Scientist: The target is phosphopantetheine adenylyltransferase from Bacteroidota.

Target sequence: MEKIAVFAGSFDPFTVGHESVVKRSLPLFDKIIIAVGTNIHKKEFFTLDKRLAMIKDVIAGEPKIHVDHYTGLTIDFCKKAGARYLLRGLRTSADFEFERAIAQLNKAMYPEIESVFLLTLPEHTPVNSTIVRDIIRFGGDASKFIPKKVDLKKYL

Starting minibinder sequence: SRRQIEDTLEKILRMLLARAERAGEDDAARQARERLEDFARYRVANAEEPNEPALMQLVRDALALFDYQ

Co-folded model of the target and the binder:
Amino acid sequence: MEKIAVFAGSFDPFTVGHESVVKRSLPLFDKIIIAVGTNIHKKEFFTLDKRLAMIKDVIAGEPKIHVDHYTGLTIDFCKKAGARYLLRGLRTSADFEFERAIAQLNKAMYPEIESVFLLTLPEHTPVNSTIVRDIIRFGGDASKFIPKKVDLKKYL
Amino acid sequence: SRRQIEDTLEKILRMLLARAERAGEDDAARQARERLEDFARYRVANAEEPNEPALMQLVRDALALFDYQ
Repeated sequence: MEKIAVFAGSFDPFTVGHESVVKRSLPLFDKIIIAVGTNIHKKEFFTLDKRLAMIKDVIAGEPKIHVDHYTGLTIDFCKKAGARYLLRGLRTSADFEFERAIAQLNKAMYPEIESVFLLTLPEHTPVNSTIVRDIIRFGGDASKFIPKKVDLKKYL
Repeated sequence: SRRQIEDTLEKILRMLLARAERAGEDDAARQARERLEDFARYRVANAEEPNEPALMQLVRDALALFDYQ
């Protein structure tokens, strides 16, 4: 059976930390879907089209990695995609307890799902989309937190 | 088991509330409190008989709150 994994998030924007998790997971799966969630209750910094375009830049030339977008529950997207794996990155031990509990609820909703966790590399622990957005808002240069294939200026 | 799901659901909602309060995020804290109140009402209404559809809806509501954090 094809091993399809979903890596879900708002990716506002997609970072080197996200890139690391996805690329290090490649040997584990036949297909990885980077699924960009839309949240009508949260102001987006980059439009959906820009977020999708940035991810497409990152995954260019990677036949196993696809990008899609969705609304609603991540677990419902997994069902529709036929994905049996939900990929998550872990930054801290506090995140693990929370993520473990969420994984149990996701399993209750979709018994076929398995949550797969990859630890964030130590150098990526301070990297997250919130920090990137803050740097940009205050006129700073966030390019070191963005994957090399993404020309960040193109999206500002 | 259903008891495990119920325990996990309460745990998640309390963790979401604590995170929102620590961060000073009033709307997120309010939503987490509302989900805890919904769970409390579920426990009272279903104390004698399990109601799996009602429980699964609460699970969905909690996951929705997480997916939008």

Colleague: All structures and changes in binding here come from prediction, not measurement.

Scientist: What does R19→F do in the binder's first helix?

Colleague: The calculation is indifferent to it, so the starting design remains the running best. Arginine lies against the target's F98, whereas phenylalanine finds no lasting partner. Placing one aromatic ring near another does not ensure that they pair.

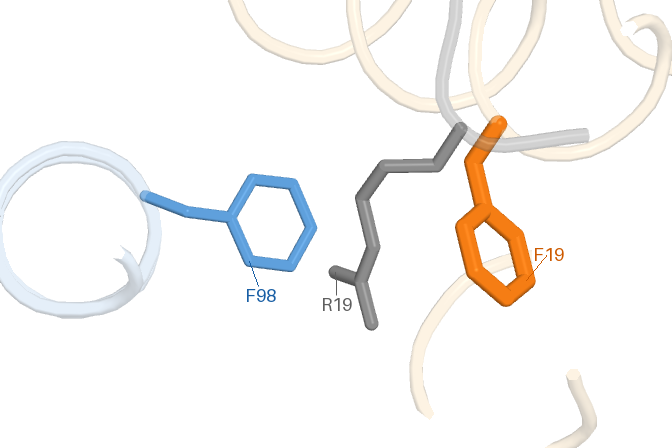
R19→F beside the target's F98, with the old side chain gray, the new one orange and the target residue blue. These views use one predicted model apiece and draw its polar contacts as dashes; only those that persist from model to model count as bonds in the text.

Scientist: And Y68→L, in the binder's tail?

Colleague: It comes out about even and is not kept. Leucine still rests on the target's N39, but the hydrogen bonds that tyrosine makes to N39 and the G72 backbone disappear. Those bonds seem to contribute little here.

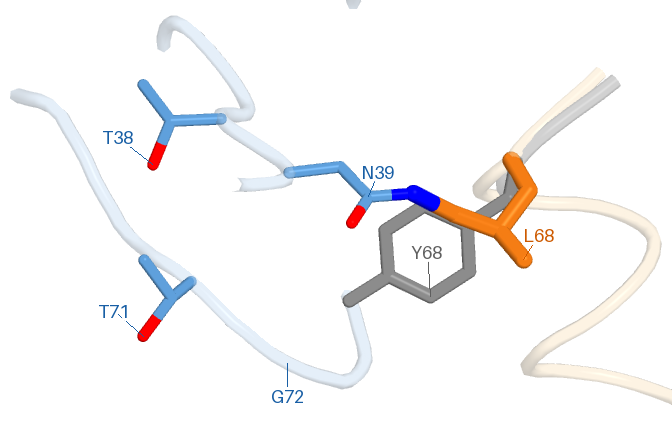
Y68→L with the target's T38, N39, T71 and G72.

Scientist: What about L16→G, within the first helix?

Colleague: The calculation favors it, and it becomes the running best. Leucine presses on the target's F98, which glycine only grazes. Elsewhere, binder R19 gains a salt bridge to target D95, and binder Y68 settles against target R88 while losing its backbone hydrogen bond to N39. Binder L63 and F66 lose contact with target I102. Glycine usually destabilizes a helix, so the benefit may come from making room around F98 and letting the interface resettle.

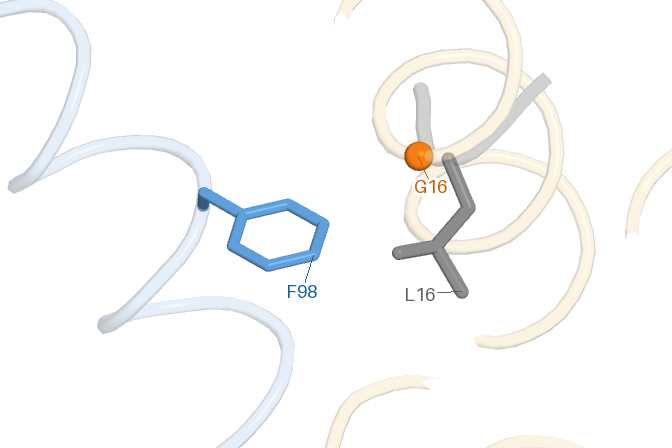
L16→G next to the target's F98.

Scientist: How does A28→I fare in the second helix?

Colleague: It makes no real difference, and alanine stays. Isoleucine reaches the target's H41 and K42, where alanine has no stable contact, but touching this loop is apparently not enough on its own.

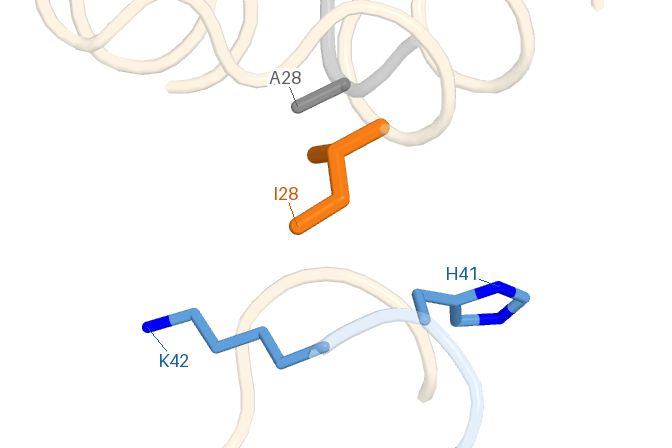
A28→I with the target's H41 and K42.

Scientist: Back in the tail, what comes of Y68→H?

Colleague: Neither residue is preferred, so the running best stands. Tyrosine leans on the target's R88. Histidine instead sits against the target's G37 and Y70, hydrogen bonding to Y70 and the T38 backbone. The tail appears to have several comparable resting places.

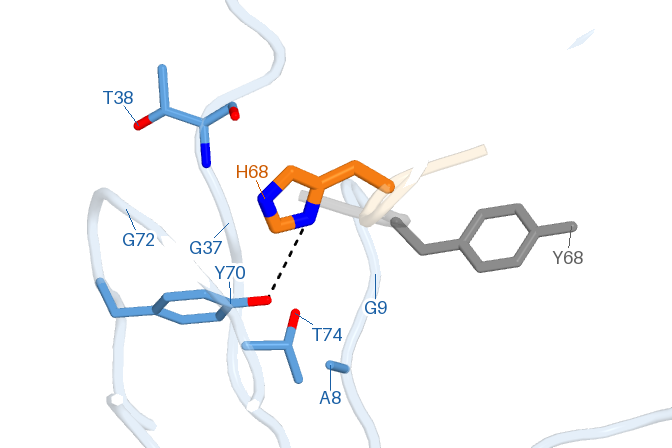
Y68→H among target residues including G37, T38 and Y70.

Scientist: Suppose one step combines I5→Y/L9→I/K11→S/R60→L, across the first and third helices.

Colleague: That is strongly disfavored by the calculation and is dropped. Tyrosine 5 keeps isoleucine's contact with target A108, position 9 loses a faint touch on target L105, and serine 11 removes a positive charge near target R100. Leucine 60 still meets target L73, but gives up arginine's contact with M109 and salt bridge to D76.

The binder also shifts: its T8 leaves target L105, its E25 hydrogen bonds to target T130, and its R19 approaches the similarly charged target R91. Losing R60 is a plausible cause, though these substitutions cannot be judged separately.

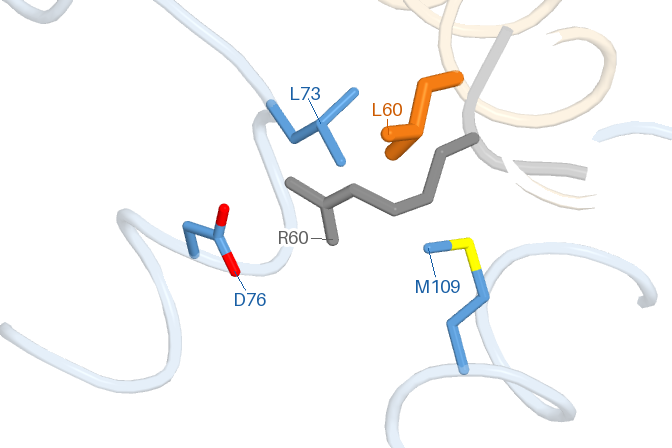
R60→L with the target's L73, D76 and M109.

Scientist: What happens with L9→Q/V59→R/R60→A/Y68→Q?

Colleague: The calculation disfavors this set heavily, and it is discarded. No reliable bound arrangement emerges, so only the old contacts can be described. Binder L9 brushes target L105, V59 sits on target L105 and M109, R60 engages target L73, M109 and D76, and Y68 meets target R88. Putting a charge against a hydrophobic patch while removing the neighboring salt bridge could explain the result.

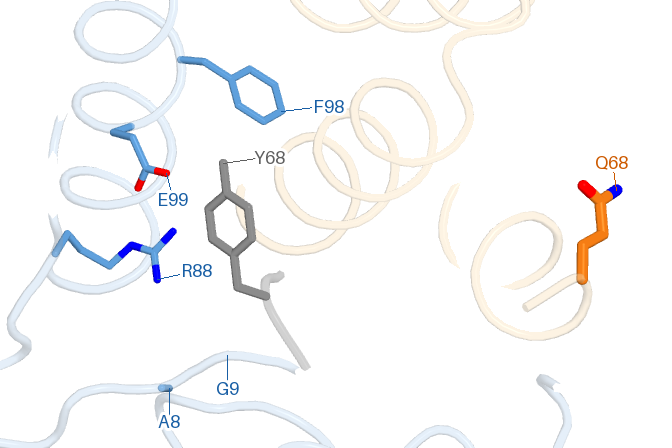
Y68→Q, with the variant laid onto the earlier design's pose, near target residues including G9, R88 and F98.

Scientist: And R60→P alone, in the third helix?

Colleague: It is disfavored by a wide margin, so arginine stays. Proline retains contact with the target's L73 but not M109 or D76. As the binder moves, its I5 reaches target L105, its A64 backbone hydrogen bonds to target N39, and its D67 loses a bond to the target's T74 backbone. Proline also lacks the amide hydrogen that a helix relies on, so the cost may reflect both lost contacts and a distorted backbone.

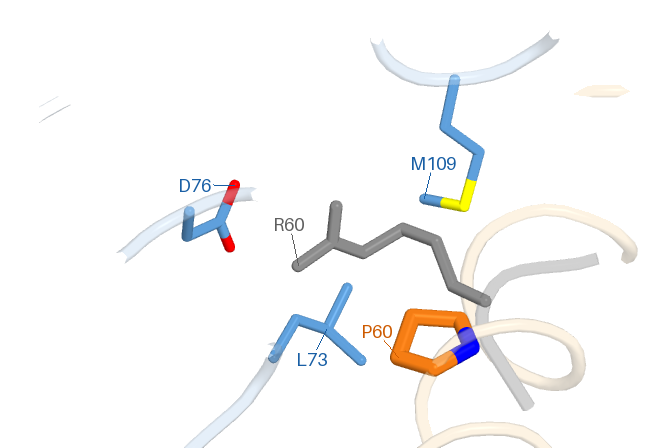
R60→P beside the target's L73, D76 and M109.

Scientist: How about I5→V/F66→N/Y68→E/Q69→H, near the binder's two ends?

Colleague: The calculation disfavors the combination, and it is set aside. Valine 5 only skims target L105 and A108, where isoleucine sits firmly on A108. Asparagine 66 still meets target F98, but with a polar amide in place of a ring. Glutamate 68 trades contact with target R88 for a salt bridge to K42, and histidine 69 adds glancing contacts with target G9 and F98 to one with S10. Binder L63 regains target I102. The loss of hydrophobic surface may outweigh these gains, but no single substitution can be blamed.

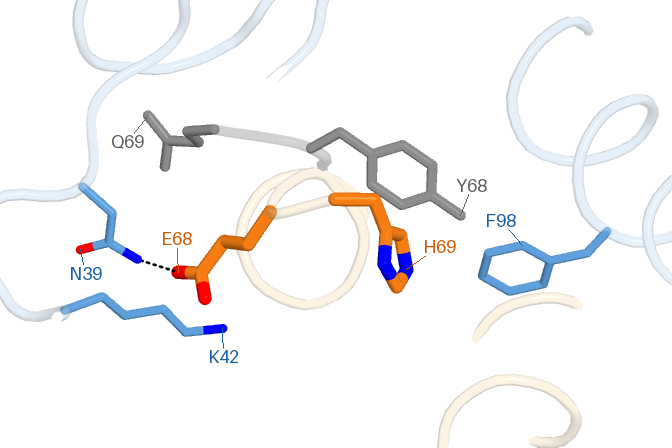
Y68→E/Q69→H, with the old binder laid onto the new pose, near the target's N39, K42 and F98.

Scientist: What does Q69→D do at the tip of the tail?

Colleague: The result is level, and glutamine is retained. Glutamine hardly reaches the target's S10, while aspartate forms a salt bridge with target K42 and a backbone hydrogen bond to R88. Binder L63 also picks up target I102. An ion pair at a mobile chain end may gain little over interacting with water.

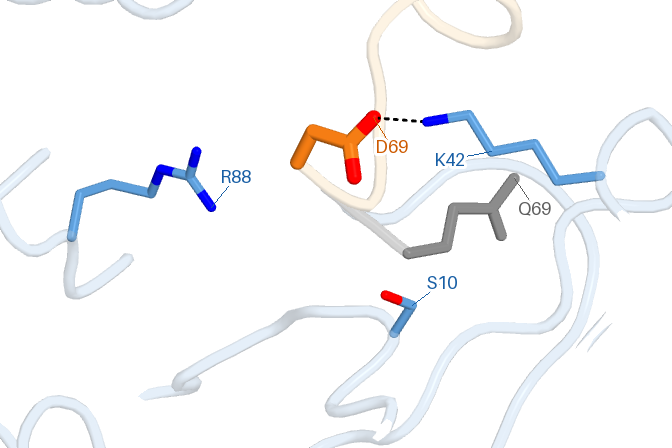
Q69→D, with the old binder laid onto the new pose, near the target's S10, K42 and R88.

Scientist: And K11→V, in the first helix?

Colleague: It is neither favored nor disfavored, so lysine stays. Valine removes the positive charge near the target's R100 and lightly touches A101. That repulsion is probably mild, since a flexible lysine can turn toward solvent.

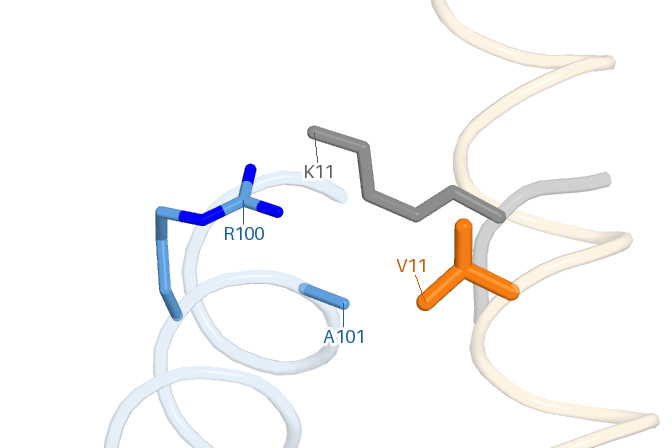
K11→V with the target's R100 and A101.

Scientist: What about M56→Y, in the third helix?

Colleague: The calculation rates it about the same, and it is not carried forward. Tyrosine turns a marginal contact with the target's M109 into a fuller one, and binder L63 meets target I102 again. The contacts do not explain why this brings no benefit.

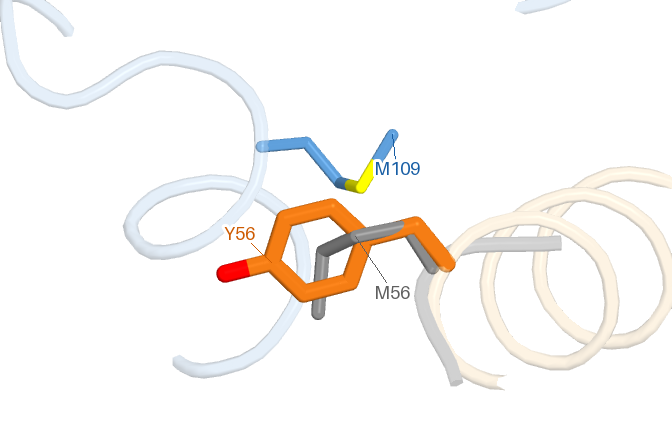
M56→Y beside the target's M109.

Scientist: One turn along, how does V59→F compare?

Colleague: Phenylalanine is disfavored, so valine remains. Both lie on the target's L105 and M109, but with the ring present, binder T8 loses target L105 while binder L63 gains target I102. Valine may already fill this space, with extra bulk nudging the first helix away.

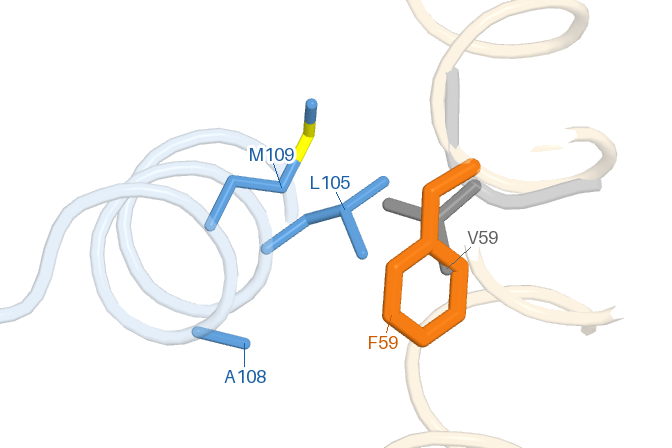
V59→F against the target's L105, A108 and M109.

Scientist: And L63→Y, on the same helix face?

Colleague: That one is a draw, and the running best is unchanged. Leucine contacts the target's L105. Tyrosine also reaches L73, I102 and M109, and hydrogen bonds to N106. Binder I5 gains target L105 and M109, and binder K11 bonds to target Q104. However, binder T8 leaves target A101, and binder R60 loses both target M109 and the D76 salt bridge. The gains and losses appear to cancel.

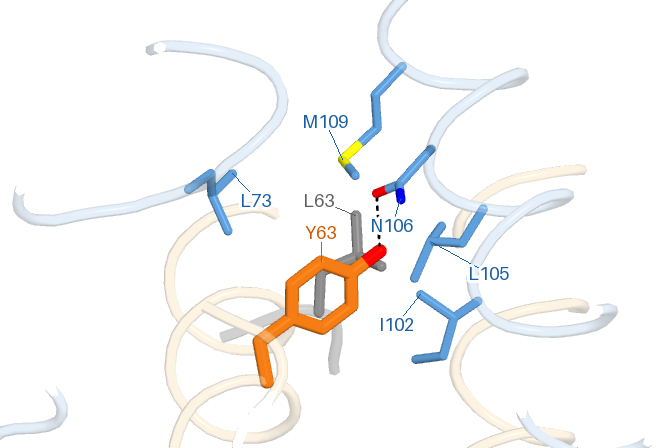
L63→Y among the target's L73, I102, L105, N106 and M109.

Scientist: What comes of I12→V, in the first helix?

Colleague: It is favored by the calculation and joins G16 in the running best. Though one carbon smaller, valine keeps isoleucine's contacts with the target's A101, I102 and L105. Binder L9 now rests on target L105, and binder L63 on target I102. The smaller side chain may let its neighbors seat more closely on this target helix.

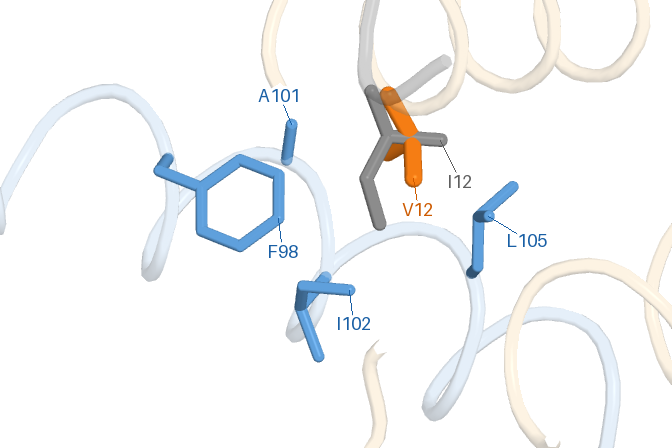
I12→V with the target's F98, A101, I102 and L105.

Scientist: From there, what about I5→E/R19→P/M56→G/Y68→F?

Colleague: This step is sharply disfavored and is not adopted. Glutamate 5 keeps the contact with target A108 but brings a charge to it. Proline 19 loses arginine's contact with target F98 and salt bridge to D95. Glycine 56 grazes only target M109, where methionine also grazes A108. Tyrosine 68, which in the running best lies against target L86, R88 and I102 and bonds to N106, gives way to a phenylalanine on target G9.

Binder Q31 gains target H41, but binder L9 leaves target L105 and binder Q69 loses its bond to the target's G72 backbone. Proline and glycine may also weaken their helices, although the individual effects are unresolved.

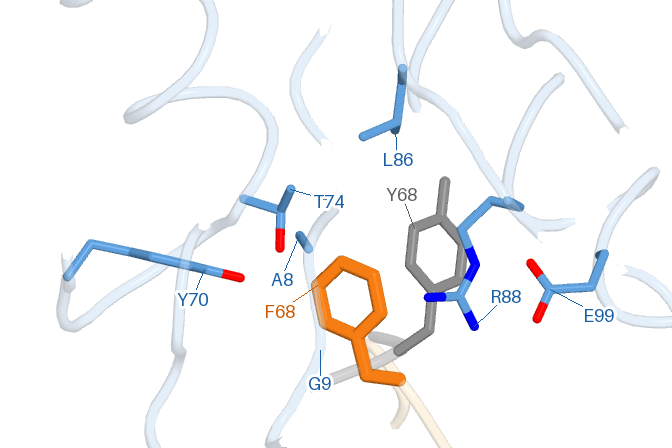
Y68→F among target residues including G9, L86 and R88.

Scientist: What does R2→L do at the start of the first helix?

Colleague: The calculation shows no preference, so the running best holds. Neither side chain makes a sustained contact with the target.

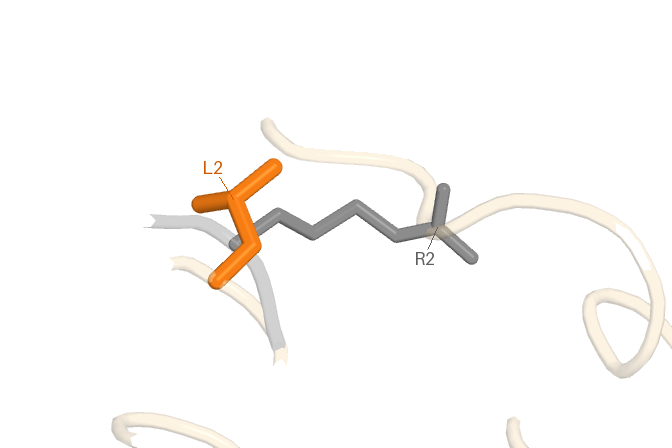
R2→L, with no target residue close enough to be drawn.

Scientist: And the combination R2→L/A28→I/A64→L/F66→L?

Colleague: The calculation favors it, and all four substitutions enter the running best. Position 2 stays clear of the target, while isoleucine 28 gains contact with target K42. In the third helix, leucine 64 covers target G72 and L73, where alanine merely brushes L73, and leucine 66 touches target F98 more lightly than phenylalanine does.

Binder Q31 now lies against target H41 and hydrogen bonds to it, and the binder's L65 backbone bonds to target N39. The tail gives up target L86 and its bonds to the T74 and G72 backbones. R2→L alone is neutral, as is A28→I on an earlier running best, which points toward positions 64 and 66 or a joint effect.

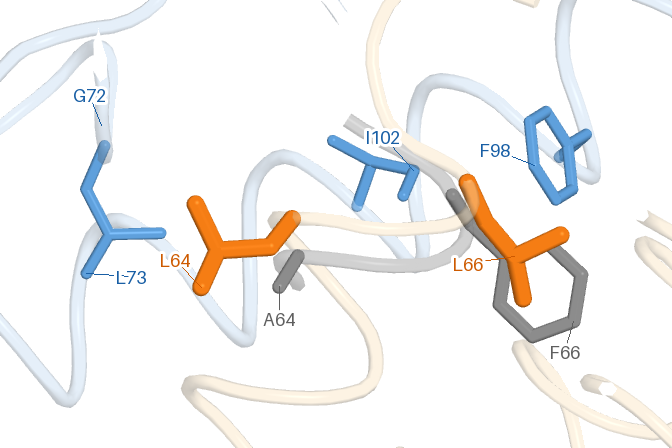
A64→L/F66→L with the target's G72, L73, F98 and I102.

Scientist: How does E25→D fare, in the loop after the first helix?

Colleague: It leaves the prediction essentially unchanged, and glutamate stays. The shorter aspartate keeps the charge but scarcely reaches the target's K42, against which glutamate rests. Close contact there seems dispensable.

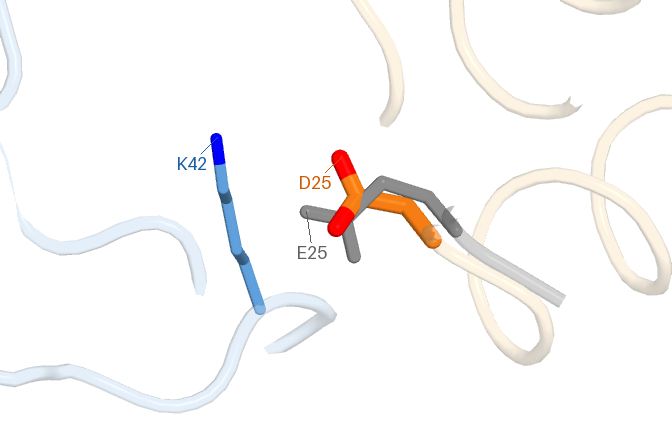
E25→D beside the target's K42.

Scientist: Which design is best overall?

Colleague: The one carrying R2→L/I12→V/L16→G/A28→I/A64→L/F66→L. The calculation strongly favors it over the start, and its interface is predicted with confidence.

Its sequence is: SLRQIEDTLEKVLRMGLARAERAGEDDIARQARERLEDFARYRVANAEEPNEPALMQLVRDALLLLDYQ

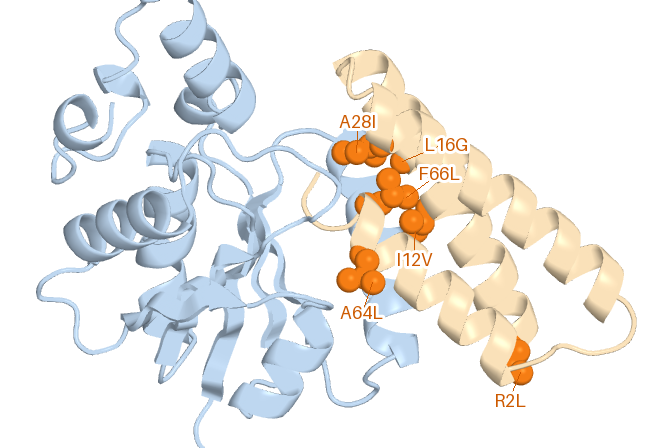
The whole final complex, with the target pale blue, the binder pale orange and the side chains that differ from the start as orange spheres.

Scientist: So what does this target want from a binder?

Colleague: The predictions favor a closely fitted, mostly hydrophobic face against the target helix bearing F98, A101, I102, L105, A108 and M109. Binder I5, T8, V12, M15, M56, V59 and L63 supply it. Modest size suits several positions: valine is preferred to isoleucine at 12 and to phenylalanine at 59, and glycine to leucine at 16. Tyrosine at 56 or 63 adds contacts without advantage.

At the edges, binder R60 pairs with target D76 and binder R19 with target D95. Every variant replacing R60 is strongly disfavored, although each involves proline or other substitutions, and L63→Y loses that salt bridge at no net cost. The favored design also meets the target's loops through binder I28 and L64, with leucine at 66, but these are supported only as a group.

The predictions argue against proline in the contacting helices and aromatic bulk at 59 and, less directly, against new charges on the hydrophobic face. Single substitutions that add polar contacts in the tail bring no predicted gain in binding.